Biochemist: Which surface does this nanobody cover? Its target is a bacterial restriction system protein with an Mrr-like N-terminal domain.

Target: MTIPDYQTLMLPVLAIAAEGETRVPLVADKIANMVGLTEEEREQMLPSGKQRLLHNRIHWAKFYMTKAGLIKSPKRGLFIATDAGRTLLAKQPTSIDVELLKSYPTFVEFYGAASSGALSIETP

Starting nanobody: QLQLVESGGGLVQAGGSMRLSCAASGSINRLGFGWHRQAPGKQRELVAAINVYFINYDDSVKGRFTISRDNTKNTVYLQMNSLKVEDTAVYYCARLVLDRKLQRYWGQGTQVTVSS

In silico complex, binder last:
């Protein structure tokens, strides 16, 4: 049993963020319930031991969708879907992944800079 | 295993009304439901979608069709009014589920036939 990867999580994370303002711990609980994760899976840690794997993957999904303009943070620790995020959900996509995000100019600009090393970021 | 069961289809005269039901096993989730239809020789198309926060309709059915849900029965409905011959199709209920992967599940379909 494996926890869904960060690209698989993009659509569920966006859907929850369209419900209203939320934060990663709340999203993690909702996703864990959707998937039916065991307590062992919910508590699985990164190799560093510093963060739960599920929380880390949700952070990456949120981060990439923020760069695409699908999510915004109105306050520290909170996030919500933008109008663009809601428009995407209304199209009923089967998934959201990096290839889909490349259709957003702000994401392409970010991703090009990250790929060339112009920005110092950790990749997933 | 998740199951979707459509009911309510049949034959109806143009201008008439019909209500489709889609019963889901398990709770209705945040990823939403959709009604799709497929007319003979055409591709399956989205007709209406509902989730916790959105309702969306294809332009061809706006003002005539209404999607709704009853969370206590895990059931989604499609009320179809002012039916036209071009609404004739097999209607499918679908849901998007996060298991280990995102998967779209389909019901078996229900025939709607609109006679002139």
């Amino acid at each position: 049993m494996t926890i869904p990867d960060y690209q698989t999580l993009m659509l569920p994370v966006l859907a929850i963020a369209a419900e209203g303002e939320t934060r990663v711990p709340l999203v993690a609980d909702k996703i864990a319930n959707m998937v039916g994760l065991t307590e062992e899976e919910r508590e699985q840690m990164l190799p560093s031991g510093k963060q739960r794997l599920l929380h880390n993957r949700i952070h990456w999904a949120k981060f990439y969708m923020t760069k695409a303009g699908l999510i915004k943070s109105p306050k520290r620790g909170l996030f919500i879907a933008t109008d663009a995020g809601r428009t995407l959900l209304a199209k009923q996509p089967t998934s959201i992944d990096v290839e889909l995000l490349k259709s957003y100019p702000t994401f392409v600009e970010f991703y090009g800079a990250a790929s060339s090393g112009a920005l110092s970021i950790e990749t997933p | 295993q998740l199951q979707l069961v459509e009911s309510g289809g049949g034959l109806v005269q143009a201008g008439g009304s019909m209500r489709l039901s889609c019963a889901a096993s398990g709770s209705i989730n945040r990823l939403g439901f959709g009604w799709h239809r497929q007319a003979p020789g055409k591709q399956r198309e989205l007709v209406a979608a509902i989730n916790v926060y959105f309702i969306n309709y294809d332009d061809s059915v706006k003002g005539r069709f209404t999607i709704s849900r009853d969370n206590t029965k895990n059931t989604v409905y499609l009320q179809m009014n002012s039916l036209k011959v071009e609404d004739t199709a097999v209607y499918y209920c679908a849901r998007l589920v996060l298991d280990r992967k995102l998967q779209r599940y389909w019901g078996q379909g229900t025939q709607v036939t609109v006679s002139s």

Structural biologist: It covers a largely nonpolar helical face and the adjoining loops. All structures and binding effects here are computed, with no experimental measurements behind them. Numbering runs sequentially along each chain, not by an antibody scheme.

Biochemist: In the binder's CDR3, L96 rests against target L11 and T94. What does L96Y do?

Structural biologist: It comes out behind the starting design in the prediction. No reliable pose emerges, but a tyrosine ring may be too bulky here.

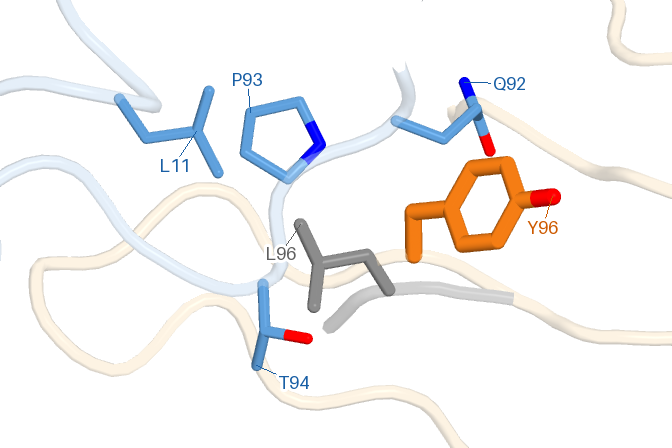
L96Y overlaid on the earlier pose near target L11 and T94, with the old side chain gray, the new one orange and target residues blue. Here and below, any dashes link polar atoms that lie close in one sampled model; the text follows the consensus of the predictions, so the two can differ.

Biochemist: A49, in CDR2, touches target Q92. How about A49Q?

Structural biologist: That is predicted to be damaging. The mutant's placement is uncertain; perhaps glutamine needs more room than alanine leaves.

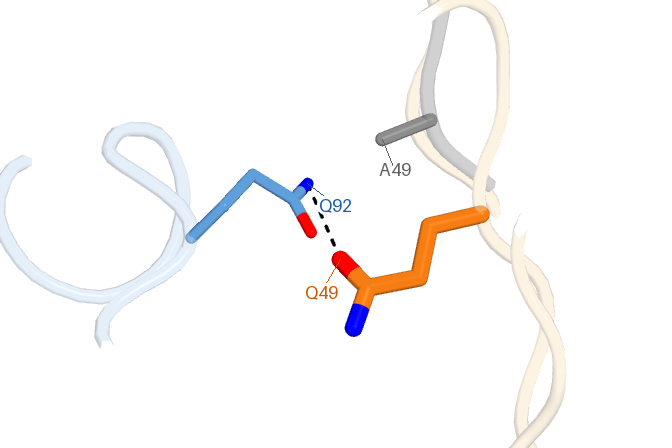
A49Q beside target Q92.

Biochemist: And R100N, where the CDR3 arginine lies against target M1?

Structural biologist: It also falls behind in the prediction, without a dependable pose. Asparagine may be too short to reach the target's N-terminus.

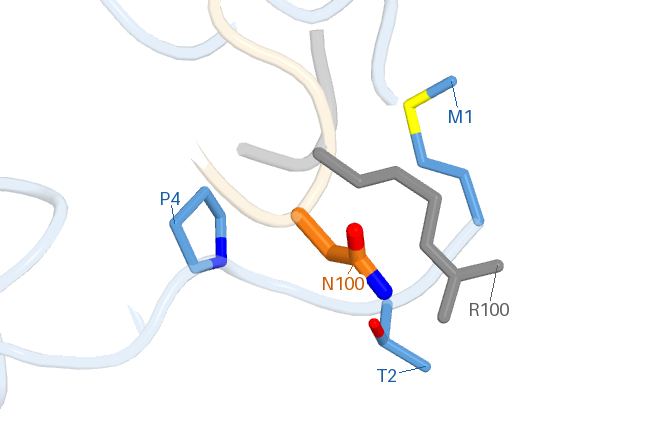
R100N near target M1, T2 and P4.

Biochemist: R30, in CDR1, touches target M34 and forms a salt bridge with E19, though near the target's positive K30. What if R30Y accompanies R100W?

Structural biologist: The pair is predicted to be damaging, so the start remains the working design. With two charges removed and no trustworthy pose, neither mutation can be singled out.

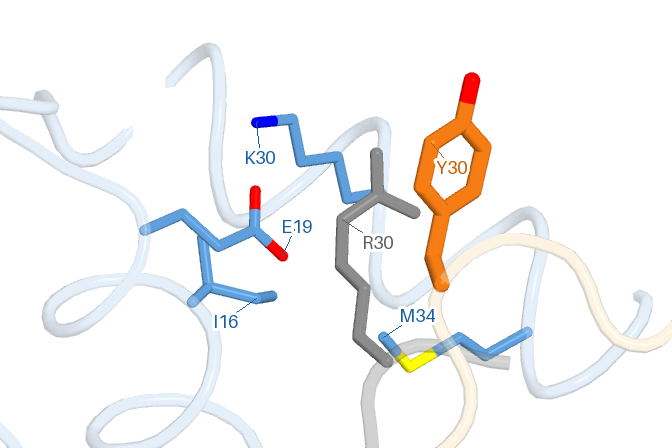
R30Y overlaid on the earlier pose near target E19, K30 and M34.

Biochemist: N51, in CDR2, has no consistent target contact. What about N51I?

Structural biologist: It comes out ahead in the prediction and enters the working design. Isoleucine meets target L11 and A15, probably suiting that nonpolar patch better than an amide. The pose shifts: binder V52 gains target P12 and A15, while binder R30 trades its salt bridge and nearby like charge for a backbone hydrogen bond with target M34.

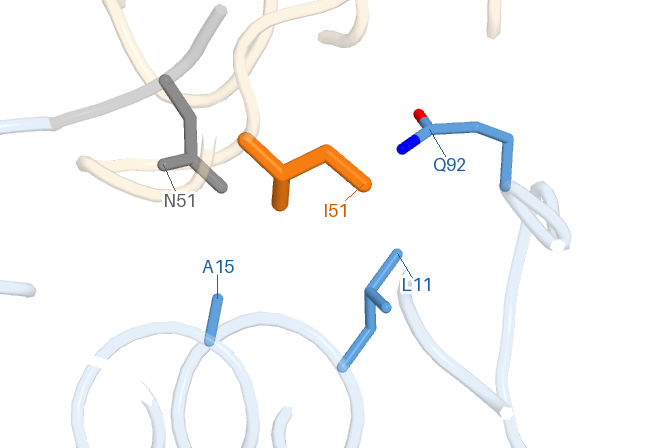
N51I near target L11, A15 and Q92, with the old binder overlaid on the new pose.

Biochemist: L102, in CDR3, now touches target L11 and S95. How does L102I compare?

Structural biologist: It is predicted to be strongly advantageous and is carried forward. I102 sits against target T8 and L11, where branching nearer the backbone may fit better. Binder L31 gains target L11, and binder K101 forms a salt bridge with target D5. The binder gives up R30's backbone bond and a contact between V52 and target I16.

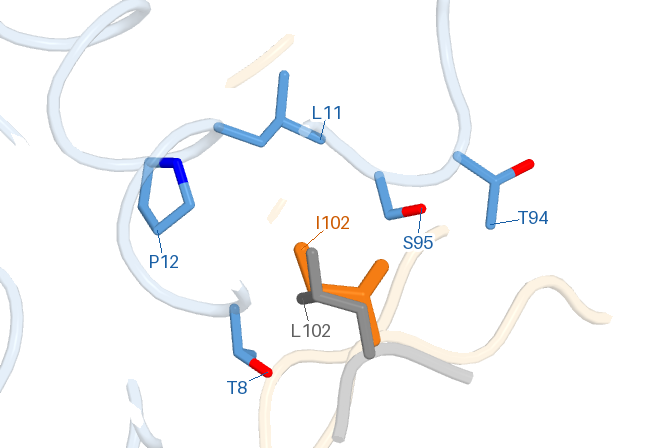
L102I near target T8, L11 and S95.

Biochemist: D99, in CDR3, only grazes target T2, P4 and V35. What happens with D99G?

Structural biologist: It is predicted to be tolerated, with no real gain, and is not kept. Glycine still brushes target P4 and V35. Binder V52 regains target I16 while binder L31 loses target L11, possibly an even trade.

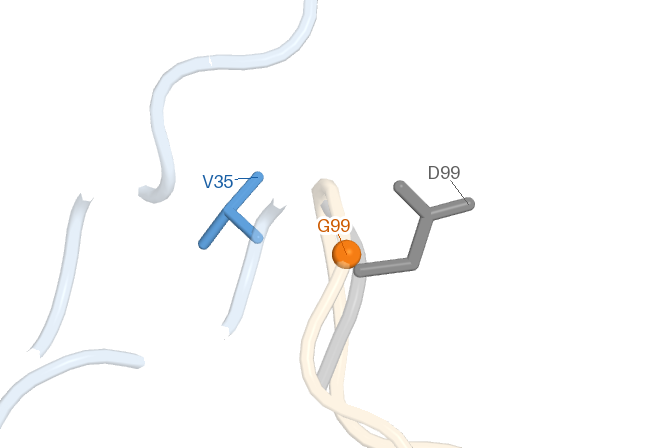
D99G beside target V35.

Biochemist: CDR2's Y53 contacts target E19, and CDR3's L98 nestles against target P12, M34 and V35. What of Y53L with L98H?

Structural biologist: This mutant lands far behind in the prediction and cannot be placed reliably. Polar histidine may suit that greasy patch poorly, but losing the tyrosine could also matter.

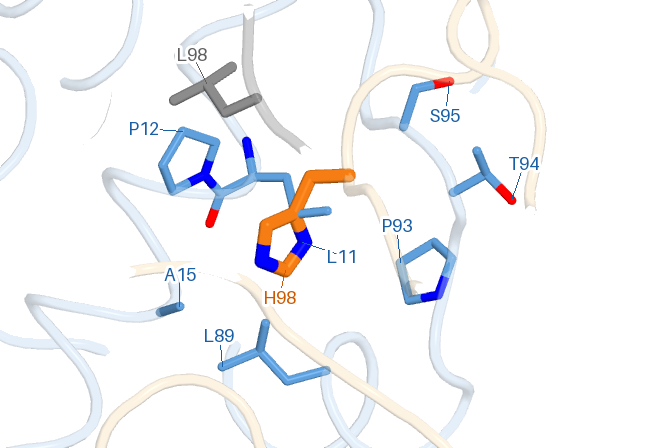
L98H overlaid on the earlier pose, with target L11, P12 and A15.

Biochemist: R104, in CDR3, hydrogen-bonds to the backbone of target Q92. Suppose R104L comes with D99T, at that lightly touching aspartate?

Structural biologist: They come out level in the prediction, and neither is kept. T99 skims target P4 and V35, and L104 makes no lasting contact, so the hydrogen bond seems dispensable in this mutant.

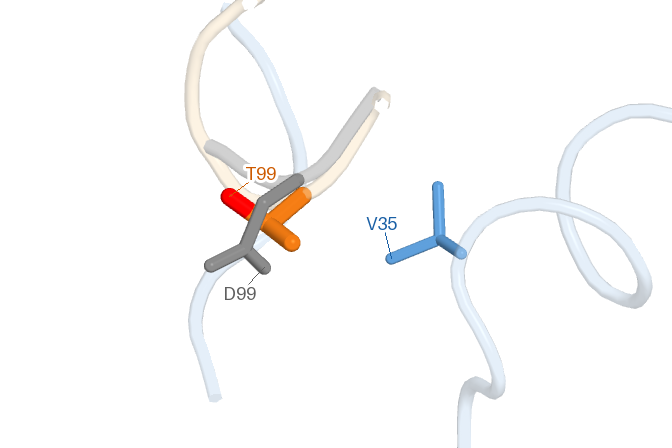
D99T beside target V35.

Biochemist: In CDR2, I51 now touches target L11, A15 and Q92, while N56 hydrogen-bonds to the backbone of target A90. How do I51Y and N56Y fare together?

Structural biologist: They are predicted to be severely damaging. The pose is unresolved; two large rings may crowd a close-fitting surface, though either could be responsible.

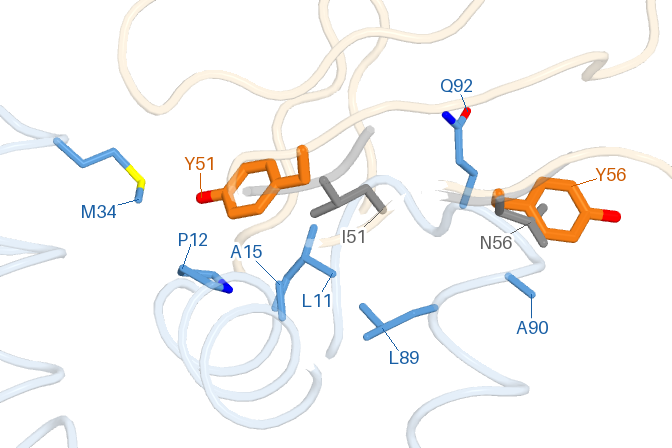
I51Y and N56Y overlaid on the earlier pose near target L11, A15 and A90.

Biochemist: What does L98V do to the leucine lying against target P12, M34 and V35?

Structural biologist: It puts the design far behind in the prediction. Valine touches target P4 and V35 but misses P12 and M34, and binder L31 loses target L11. It is probably too short to span the patch.

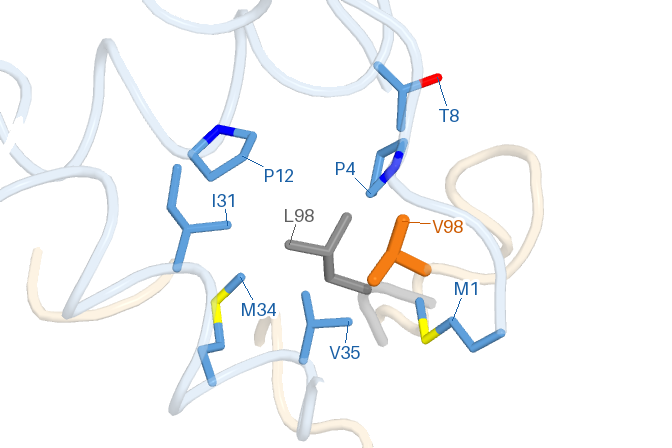
L98V near target P4, P12, M34 and V35.

Biochemist: In CDR3, K101 pairs with target D5, and R104 bonds to target Q92. What about K101R plus R104A?

Structural biologist: The combination is predicted to be very damaging and yields no credible pose. Arginine keeps lysine's charge but changes its geometry, while alanine removes a long side chain; their effects cannot be separated.

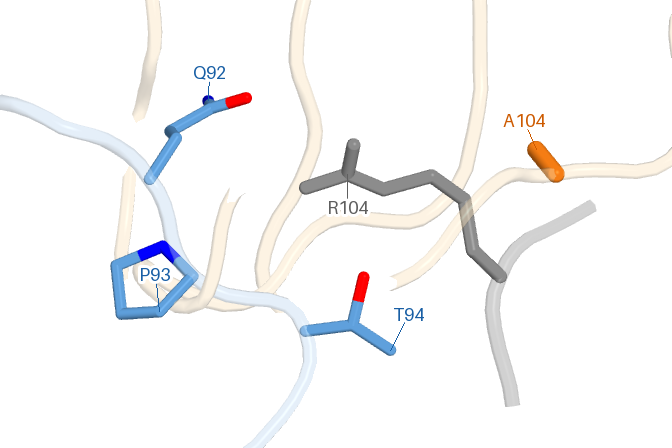
R104A overlaid on the earlier pose near target Q92, P93 and T94.

Biochemist: And R104Q alone, at that same contact with the target's Q92 backbone?

Structural biologist: It comes out far behind in the prediction, with its placement uncertain. Leucine is tolerated here alongside D99T, so losing the hydrogen bond does not explain this.

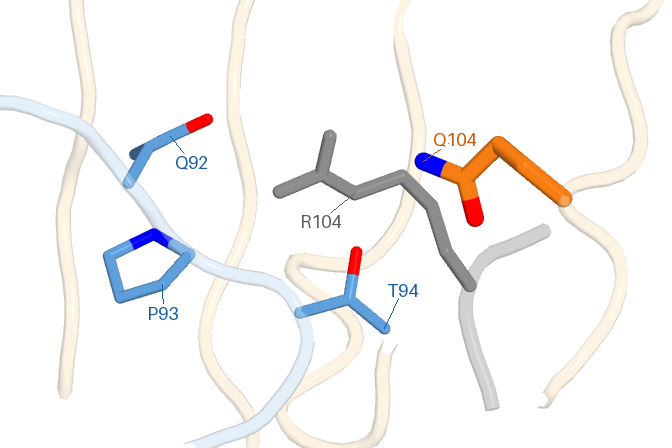
R104Q overlaid on the earlier pose near target Q92, P93 and T94.

Biochemist: Binder R100 now leans on target T2. How does R100M do?

Structural biologist: It is predicted to be highly damaging, and no convincing pose appears. Methionine keeps much of the length, so, taken with the asparagine mutant, this suggests that arginine's charged tip matters.

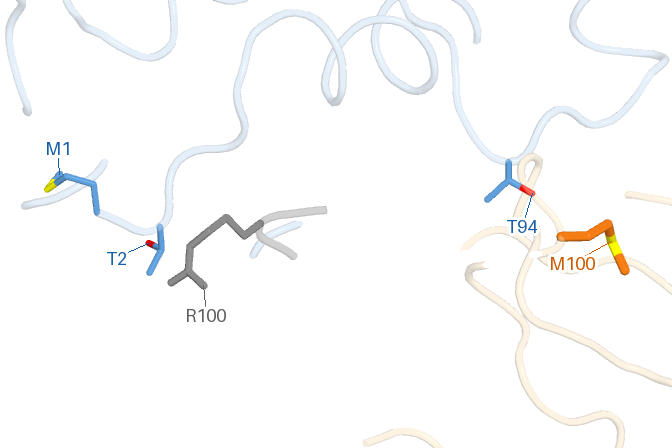
R100M overlaid on the earlier pose near target M1 and T2.

Biochemist: What if K101R, at the salt bridge to target D5, joins I102P, at the contact with target T8 and L11?

Structural biologist: That mutant trails far behind in the prediction. Its contacts cannot be read reliably. Proline may distort CDR3, but K101R is not tested alone and could contribute.

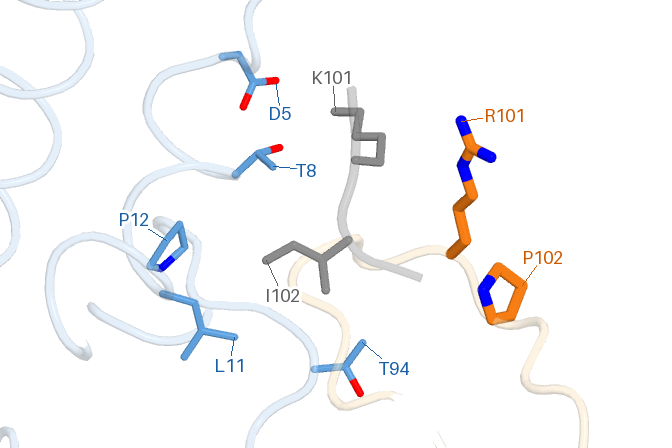
K101R and I102P overlaid on the earlier pose near target D5, T8 and L11.

Biochemist: CDR1's F33 has no persistent target contact, and binder D99 has only glancing ones. What about F33D with D99G?

Structural biologist: Together they are predicted to be advantageous, and both join the working design. D33 makes no regular contact either, G99 grazes target T2 and P4, and binder V52 gains target I16. Since D99G alone is neutral, F33D seems to contribute, by itself or through the pairing, but the contacts do not show how.

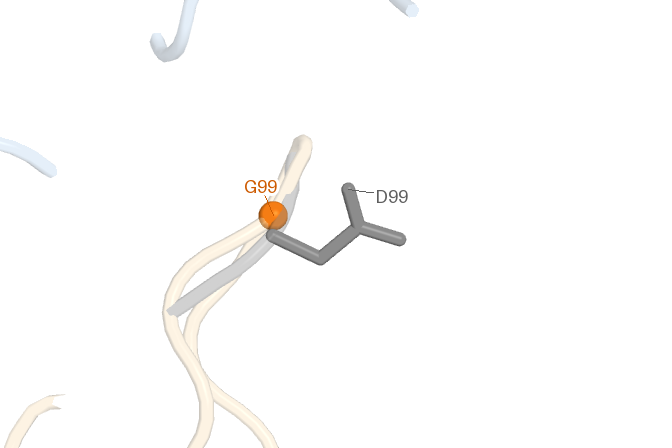
D99G, with no target residue close enough to draw.

Biochemist: Binder L98 now contacts target P4, P12, M34 and V35. What does L98W do?

Structural biologist: It comes out far behind in the prediction. Tryptophan keeps those partners and adds target L9 and I31, but binder N29 loses its hydrogen bond to the backbone of target V35. The larger ring may push neighbouring parts of the interface out of place.

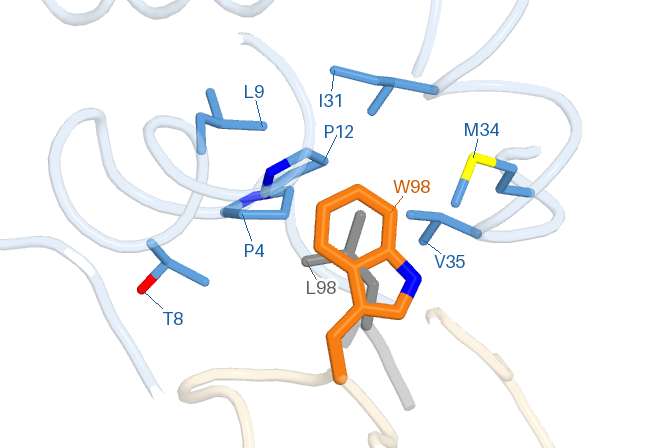
L98W among target L9, P12, I31, M34 and V35.

Biochemist: Binder R30 now only brushes target M34. How does R30Y fare alone?

Structural biologist: It is predicted to be tolerated, leaving the working design unchanged. Tyrosine brushes the same residue, suggesting that this position is peripheral in the current pose.

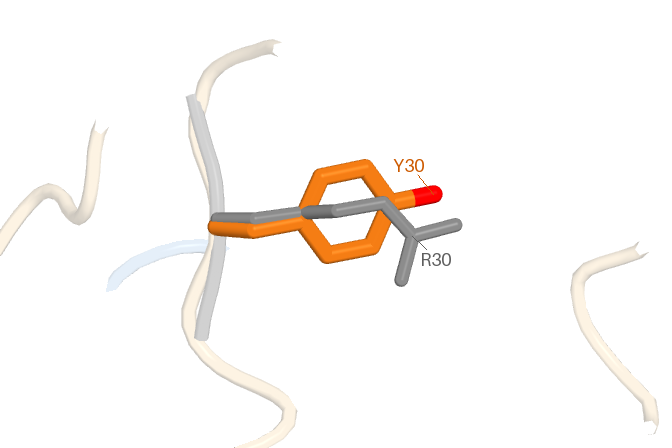
R30Y, with no target residue close enough to draw.

Biochemist: Which design is best overall?

Structural biologist: The one carrying F33D, N51I, D99G and L102I. It comes out far ahead of the start in the prediction, with a confidently modelled interface.

Its sequence: QLQLVESGGGLVQAGGSMRLSCAASGSINRLGDGWHRQAPGKQRELVAAIIVYFINYDDSVKGRFTISRDNTKNTVYLQMNSLKVEDTAVYYCARLVLGRKIQRYWGQGTQVTVSS

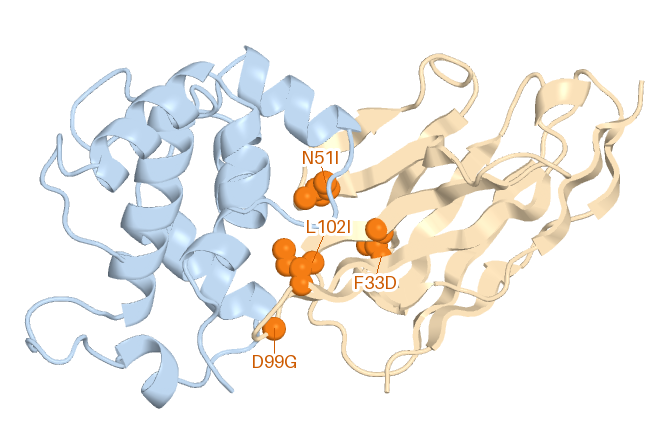
The whole final complex, with the target pale blue, the binder pale orange and side chains that differ from the start as orange spheres.

Biochemist: So what does this target want from a binder?

Structural biologist: The predictions favor closely fitting aliphatic side chains: isoleucine at binder position 51 against target L11 and A15, isoleucine at 102 against target T8 and L11, and leucine at 98 across target P4, P12, M34 and V35. Binder L31, V52 and F54 extend the nonpolar contact, while N29 and N56 hydrogen-bond to the target's backbone.

They also favor keeping the binder's small A49, its L96, and its arginines at 100 and 104, the latter now bonding to target T94. Binder positions 30 and 99 look more forgiving. Avoid extra bulk at 49 and 96, uncharged replacements at 100, and either shrinking or enlarging 98, where touching more of the target does not bring better predicted binding.